The target is S-adenosylmethionine decarboxylase proenzyme from the Microgenomates group, possibly just one domain of it.

Target sequence: MNNSNIELFGLHLMFDGYNCDPGKLDDREYVFNVIDGLREHIGMTELTKPVVVKALGNDHHDPGGLSGFVIIKESHISVHTFVKRKFVTADVYSCKQFDTNSVTNYLKKAFATEDADIFIQKRGLRYPKENLI

Starting nanobody, numbered sequentially like the target: QVQLVESGGGLAQAGGSLRLSCAASGRTDDINAVAWFRQPPGKEREFVAAGTWNRRYTYYADSVKGRFTISRDNAKNTVYLQMNSLKPEDTAVYYCAASPIPSRGRERFYDYWGQGTQVTVSS

Modelled complex:
């Protein structure tokens, strides 16, 4: 067994977007299409249709935001918007390879921002190699 | 910044054909969907056809299905609307539009718009 060729179980991209377009962040149908379009963009197969729900903020005039996800064959995509803060968090986790620069650029364009923090984490580092797909 | 310029409009007879073109320029790598909308005289603007930039999916309004075809060539920066079996009801200003996400007939998803081109179909 040669351990020098360790392959990854999965890759997790985390996107924190700042100074986003609040109209897009507050639009349930738009966020649905961002999620479904991103799944399509990276060539992943959905197991469910995307779900997007409104999450209320506090009772004092904070409109809250939207929370959405899709379960894909290889894991998930999720998005959470914080409209008052012009802020979005997104997660793309997959055991199938995907282009992290392409995903980052898609999300920046979708929410009209150039200001983002990106974190990329390898997952399942101790998962047996003989079970990798 | 994406700029869209329509051309190919004009006068046609009922039953005839026209081909509209939409030239895209600027940051075209920001485009994930393109569409055609039209505004008939005295009416609100309405959806005609849309396609994903990668040409994987196309969508048509019921009133134009089977008669109109949206496409994009190998040069990838020109979008077409082939309009066949034209009817007087197709008379309108036709607009090209583009979106940063895959979009269908939802006008508000389209961030970029052309100036429009007139199509007139006589009886």
């Amino acid at each position: 067994m040669n351990n020098s060729n360790i392959e990854l179980f999965g890759l997790h991209l985390m996107f924190d977007g700042y100074n986003c377009d609040p109209g897009k962040l507050d639009d349930r149908e738009y966020v649905f299409n961002v999620i479904d379009g991103l799944r399509e963009h990276i060539g992943m197969t959905e197991l469910t249709k995307p779900v997007v729900v409104k999450a209320l903020g506090n009772d004092h005039h904070d409109p809250g935001g939207l929370s959405g996800f899709v379960i894909i064959k290889e894991s998930h995509i999720s998005v959470h918007t914080f409209v008052k803060r012009k802020f979005v968090t997104a997660d793309v986790y997959s055991c199938k390879q995907f282009d992290t620069n392409s995903v980052t650029n898609y999300l920046k364009k979708a929410f009209a921002t150039e200001d983002a923090d990106i974190f990329i984490q390898k997952r399942g580092l101790r998962y047996p190699k003989e079970n990798l797909i | 910044q994406v700029q869209l310029v329509e051309s190919g409009g004009g006068l046609a007879q009922a039953g005839g054909s026209l081909r509209l073109s939409c030239a895209a320029s600027g940051r075209t790598d920001d485009i994930n969907a393109v569409a055609w909308f039209r505004q008939p005289p005295g009416k609100e603007r309405e959806f005609v056809a849309a396609g994903t930039w990668n040409r994987r999916y196309t969508y048509y309004a019921d009133s134009v299905k089977g008669r109109f075809t949206i496409s994009r060539d190998n040069a990838k920066n020109t979008v077409y609307l082939q309009m066949n079996s034209l009817k007087p009801e197709d008379t309108a200003v036709y607009y090209c539009a583009a979106s940063p996400i895959p979009s269908r007939g939802r006008e508000r998803f389209y961030d970029y718009w052309g100036q429009g081109t007139q199509v007139t179909v006589s009886s």

Every structure and every effect on binding here is a computed prediction rather than a measurement.

Is predicted binding better after mutating the binder's Arg108 to Asn, in CDR3? No, it is far worse than for the template, the best design so far. Arg108 forms salt bridges with the target's Asp27 and Glu29. A short, neutral Asn cannot supply these, which may be why the variant finds no reliable pose.

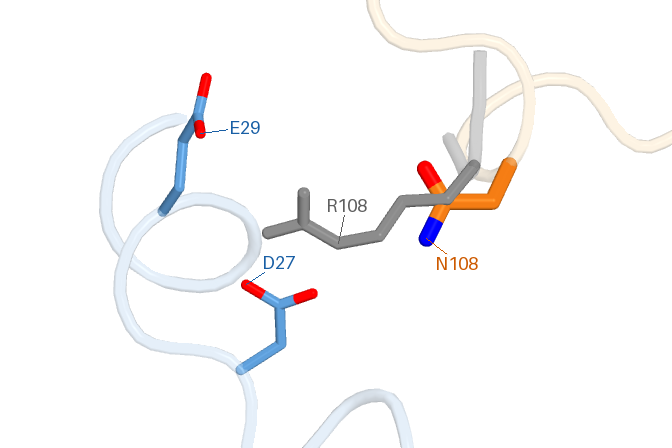
Arg108 to Asn near the target's Asp27 and Glu29, with the old side chain gray, the new one orange and target residues blue. Here and below, any dashes link polar atoms that lie close in one sampled model; the text goes by what most predictions agree on, which may be fewer bonds.

How would you call Asn54 to Asp, in CDR2: better, worse or a tie? A predicted tie, so the template stays. Neither side chain keeps a steady contact with the target, so the added charge seems to have little to act on.

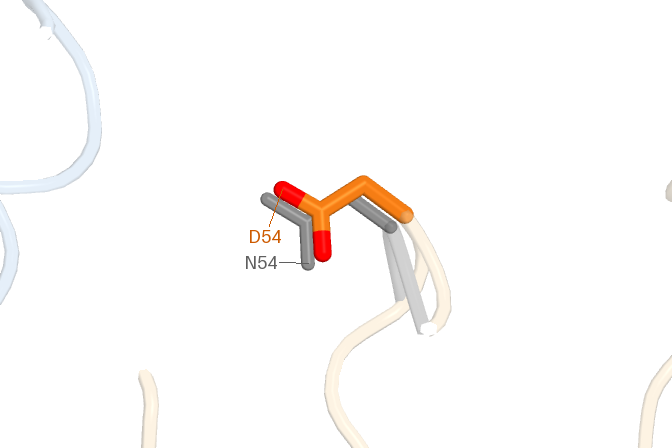
Asn54 to Asp, with no target residue close enough to draw.

Is Pro102 to Trp, in CDR3, a neutral mutation? No, it is predicted to be very detrimental. Pro102 rests against the target's Gly37 and Tyr106, whereas the Trp variant cannot be placed with confidence. The large indole may not fit against that helical surface.

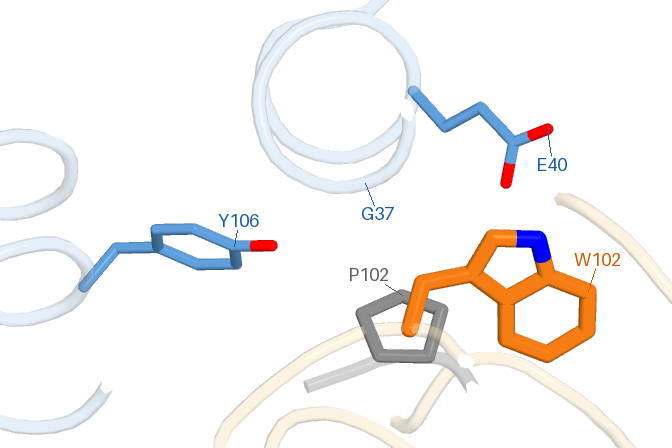
Pro102 to Trp beside the target's Gly37, Glu40 and Tyr106.

Does the binder hold more tightly with Asp29 to Ser in CDR1, plus Pro102 to Ile and Glu107 to Pro in CDR3? No, predicted binding is weaker. Of the three original residues, only Pro102 steadily touches the target, and the variant's pose is uncertain. Moving a proline could reshape the loop, but no single mutation can be blamed.

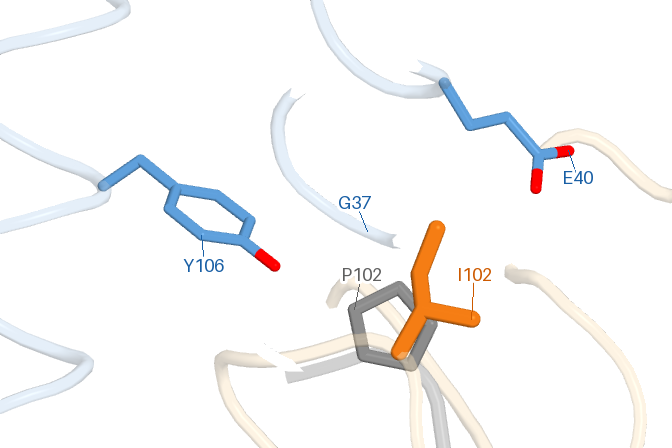
Pro102 to Ile beside the target's Gly37, Glu40 and Tyr106.

Do Asn32 to Tyr in CDR1, with Pro100 to Glu and Phe109 to Asn in CDR3, make a tighter or a looser binder? Much looser, by prediction. In the template, Asn32 grazes the target's His41 and Tyr106, Pro100 leans on its Lys109, and Phe109 covers its Glu29, Tyr30 and Asn33. The variant has no dependable pose. Losing the aromatic ring is a plausible cause, though it is not tested alone.

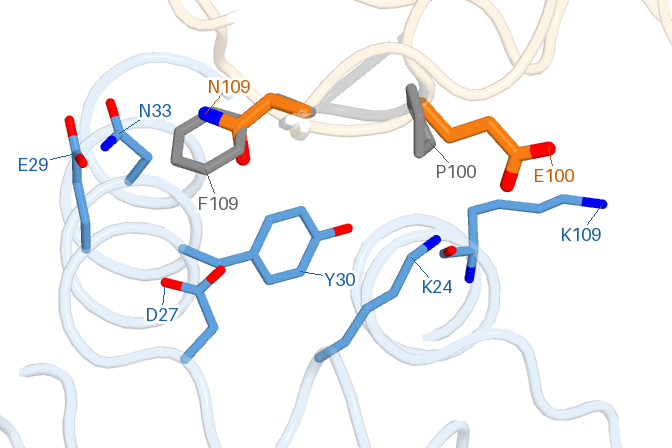
Phe109 to Asn and Pro100 to Glu, overlaid on the template's pose near the target's Glu29, Tyr30, Asn33 and Lys109.

Is binding better after Arg108 to His? No, it is predicted to be far worse, with no settled pose. His is shorter than Arg and mostly uncharged at neutral pH, so it probably cannot replace the salt bridges to the target's Asp27 and Glu29.

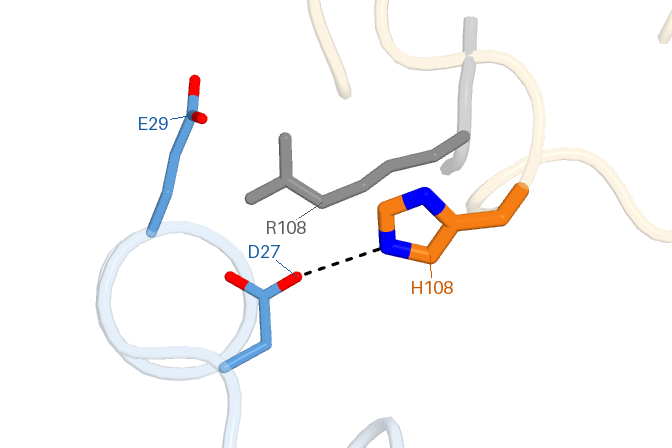
Arg108 to His near the target's Asp27 and Glu29.

Is Asp111 to Glu, in CDR3, better, worse or a tie? Better, the prediction says, and it becomes the template. Both acids form a salt bridge with the target's Lys24, but now the binder's Tyr59 also hydrogen bonds to the target's Glu40. The extra methylene may let the binder settle a little differently while keeping the charge pair.

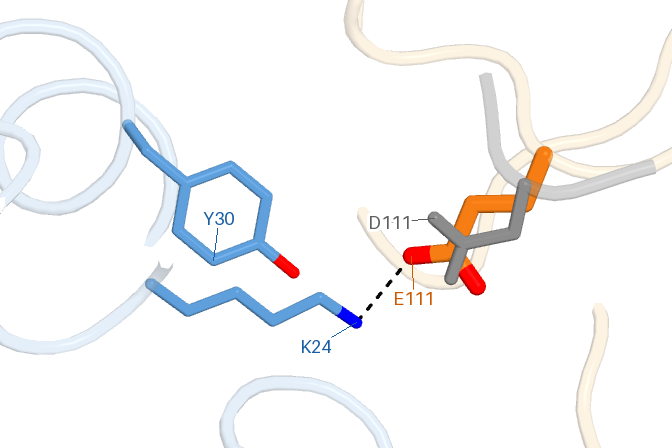
Asp111 to Glu near the target's Lys24 and Tyr30.

Is Ala33 to Leu, in CDR1, neutral for binding? No, it is computed to be strongly detrimental, so the template stays. Neither residue touches the target steadily, and the contacts do not explain the loss.

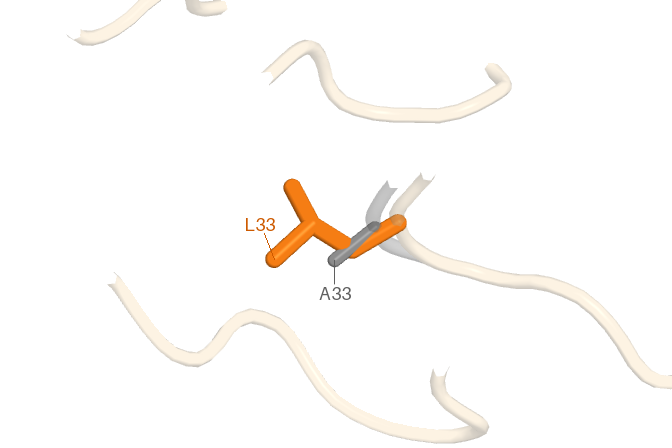
Ala33 to Leu, with no target residue within drawing range.

Does the binder grip more tightly with Tyr57 to Ser in CDR2, plus Pro100 to Val and Pro102 to Ile? Yes, predicted binding is tighter, and all three enter the template. Ser57 lies against the target's Glu40, as Tyr did, and adds a hydrogen bond to it. Val100 keeps the contact with the target's Lys109. Ile102 extends from the target's Gly37 and Tyr106 to its Glu40 and His41, and makes a backbone hydrogen bond to Tyr106, plausibly because it has the amide hydrogen that proline lacks.

Elsewhere, the binder's Asn54 gains a hydrogen bond to the target's His41 backbone, and the binder's Arg56 meets the target's Gly43. The credit belongs to the set, especially as Ile102 has already appeared in a combination that scored worse.

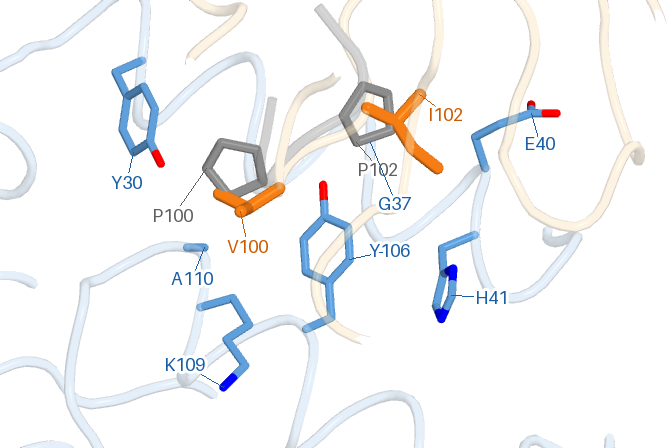
Pro102 to Ile and Pro100 to Val among the target's Gly37, Glu40, His41, Tyr106 and Lys109.

Is the binder tighter or looser with Arg27 to Met in CDR1, Ile102 to Asn and Phe109 to Val? Far looser in the model, with no trustworthy pose. Removing Arg27 should ease repulsion from the target's Lys109. However, Ile102 turns polar and Phe109 loses the ring that lay on the target's Tyr30, and these costs may together outweigh any relief.

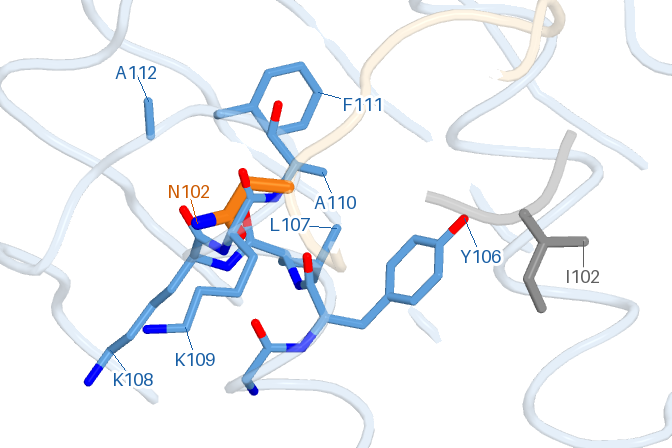
Ile102 to Asn, overlaid on the template's pose near the target's Tyr106, Lys109 and Ala110.

Is binding better after Arg27 to Tyr, Val100 to Gln and Arg108 to Tyr? No, the prediction is far worse and the pose is unresolved. Arg27 and Val100 both sit by the target's Lys109, while Arg108 pairs with its Asp27 and Glu29. Losing those salt bridges could suffice, given the earlier trials at 108, but the other mutations may contribute.

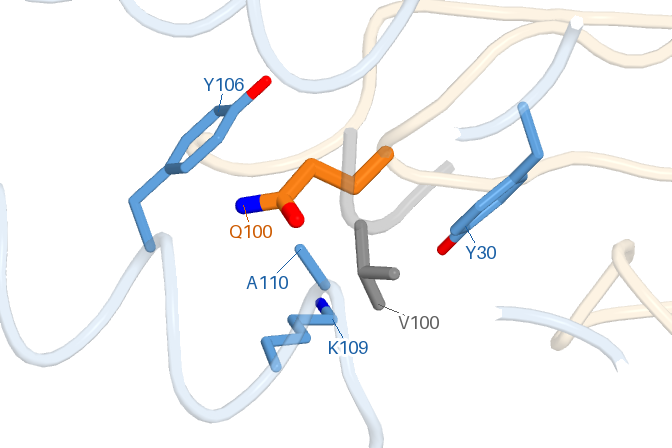
Val100 to Gln near the target's Tyr30, Tyr106, Lys109 and Ala110.

Where does Ile102 to Lys fall: better, worse or a tie? Far worse, as computed. Lys gains salt bridges with the target's Asp36 and Glu40, but approaches its positive Arg39 and gives up the contacts Ile made with its His41 and Tyr106. The binder's Asn54, Arg56 and Ile101 also lose contacts, although Arg56 picks up the target's Glu40. The new charge pairs apparently cannot pay for a snug nonpolar fit.

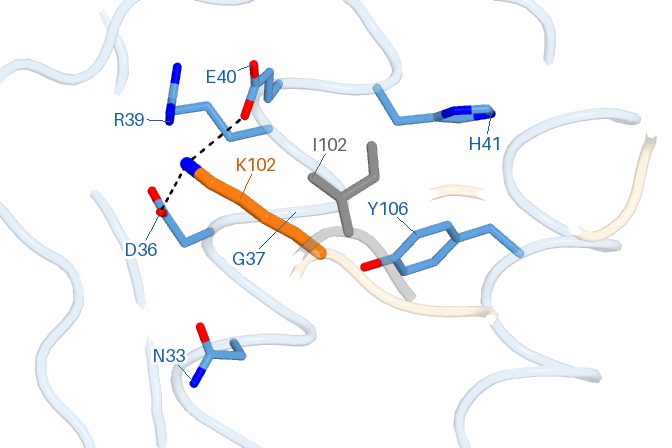
Ile102 to Lys among the target's Asp36, Gly37, Arg39, Glu40, His41 and Tyr106.

Is Ala33 to Leu neutral on the present template? No, it is predicted to be beneficial, and it is carried forward. Position 33 still makes no steady target contact. The binder's Ser103 now meets the target's Asn33, while the binder's Phe109 leaves that residue and Ile102 stops packing against the target's Tyr106. These shifts do not clearly explain the gain. Since trial 8, only binder positions 57, 100 and 102 have changed, so perhaps the altered loops now accommodate Leu.

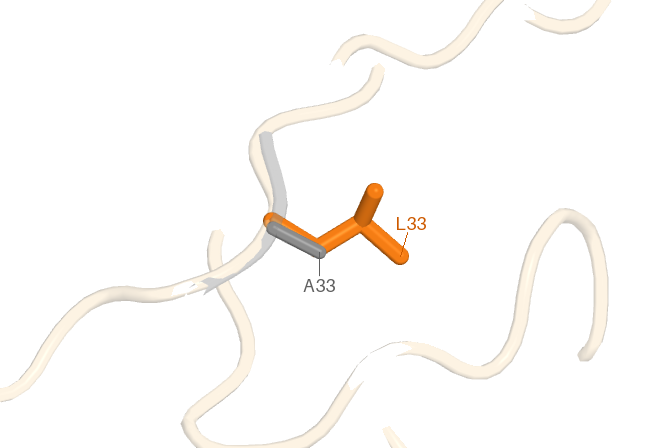
Ala33 to Leu, with no target residue near enough to show.

Does Ile101 to Leu, in CDR3, bind the target more tightly? No, predicted binding is much weaker, and Ile stays. Ile101 nestles among the target's Tyr30, Asn33, Val34, Tyr106 and Ala110, and Leu keeps all but Asn33. So large a loss from an isomer suggests that this largely hydrophobic site is sensitive to where the side chain branches.

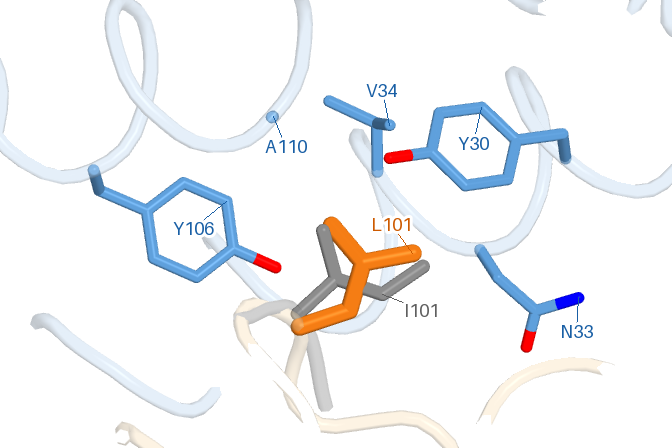
Ile101 to Leu among the target's Tyr30, Asn33, Val34, Tyr106 and Ala110.

Is the Arg108 to Asp variant tighter or looser than the template? Looser, by prediction. Both salt bridges vanish, and Asp sits near the like charge of the target's Asp27. The binder's Arg106 now pairs with Asp27, which may soften the loss, while its Arg56 leaves the target's Gly43.

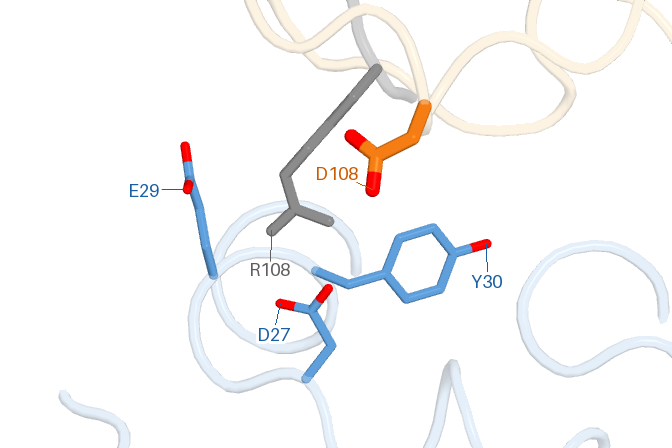
Arg108 to Asp near the target's Asp27, Glu29 and Tyr30.

Is binding better after Arg104 to Asp, in CDR3? No, it is predicted to be far worse, with no convincing pose. Arg104 lies near the target's Arg39, so reversing its charge looks helpful on paper. The contacts do not explain the result, though the target's many nearby acids might disfavor another.

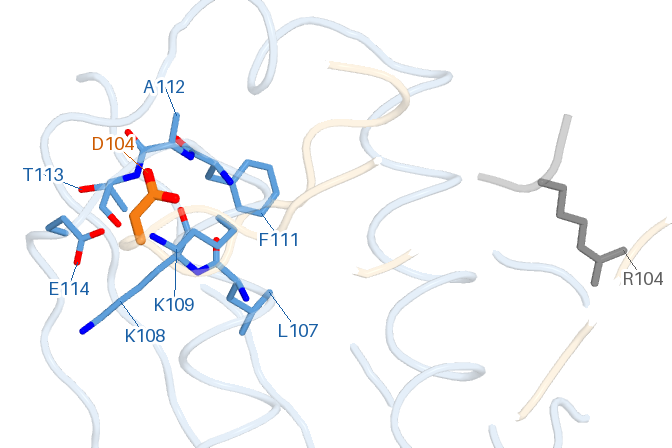
Arg104 to Asp, overlaid on the template's pose, with the target's Lys108, Lys109 and Glu114 among the residues drawn.

Is Glu111 to Phe better, worse or a tie? Much worse in the prediction, and the binder cannot be reliably placed. In this template Glu111 only brushes the target's Lys24 and Tyr30, so direct contacts explain little. Its charge or its influence on the loop may still matter.

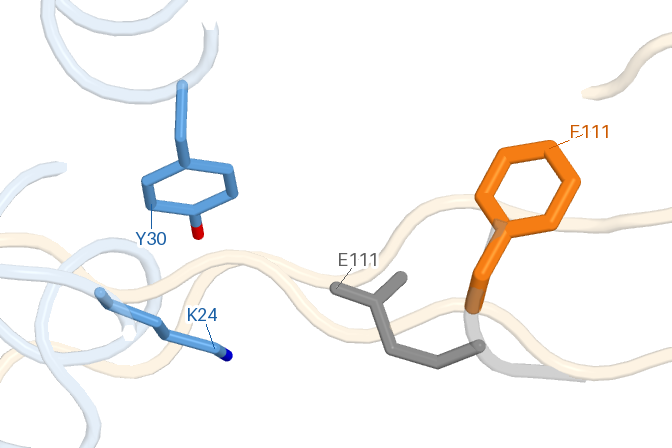
Glu111 to Phe, overlaid on the template's pose near the target's Lys24 and Tyr30.

The best design is the template from trial 13, carrying Ala33 to Leu, Tyr57 to Ser, Pro100 to Val, Pro102 to Ile and Asp111 to Glu. It is predicted to bind far better than the starting nanobody, with a confidently modelled interface.

Its sequence: QVQLVESGGGLAQAGGSLRLSCAASGRTDDINLVAWFRQPPGKEREFVAAGTWNRRSTYYADSVKGRFTISRDNAKNTVYLQMNSLKPEDTAVYYCAASVIISRGRERFYEYWGQGTQVTVSS

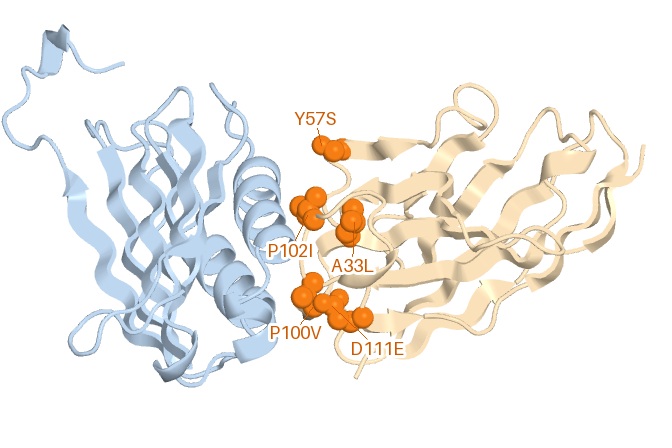
The whole final complex, with the target pale blue, the binder pale orange and side chains that differ from the start as orange spheres.

What does this target want from a binder? The predictions favor a nonpolar CDR3 core against its helices. That means Ile101 at the target's Tyr30, Val34, Tyr106 and Ala110, and Ile102 at its Gly37, Glu40 and His41. Val100 and Phe109 flank these, and Ser57 hydrogen bonds to the target's Glu40, although those three and the move to Ile102 are tested only in combinations.

Around that core, the predictions favor matched charges: the binder's Arg108 facing the target's Asp27 and Glu29, and Glu at binder position 111. The binder's Arg106 and Asp30, never varied, pair with the target's Glu29 and Lys109 respectively.

They disfavor replacing the binder's Arg108, and placing Leu at 101, Trp or Lys at 102, Asp at 104 or Phe at 111. Leu at binder position 33 is favored only once the mutations at 57, 100 and 102 are in place.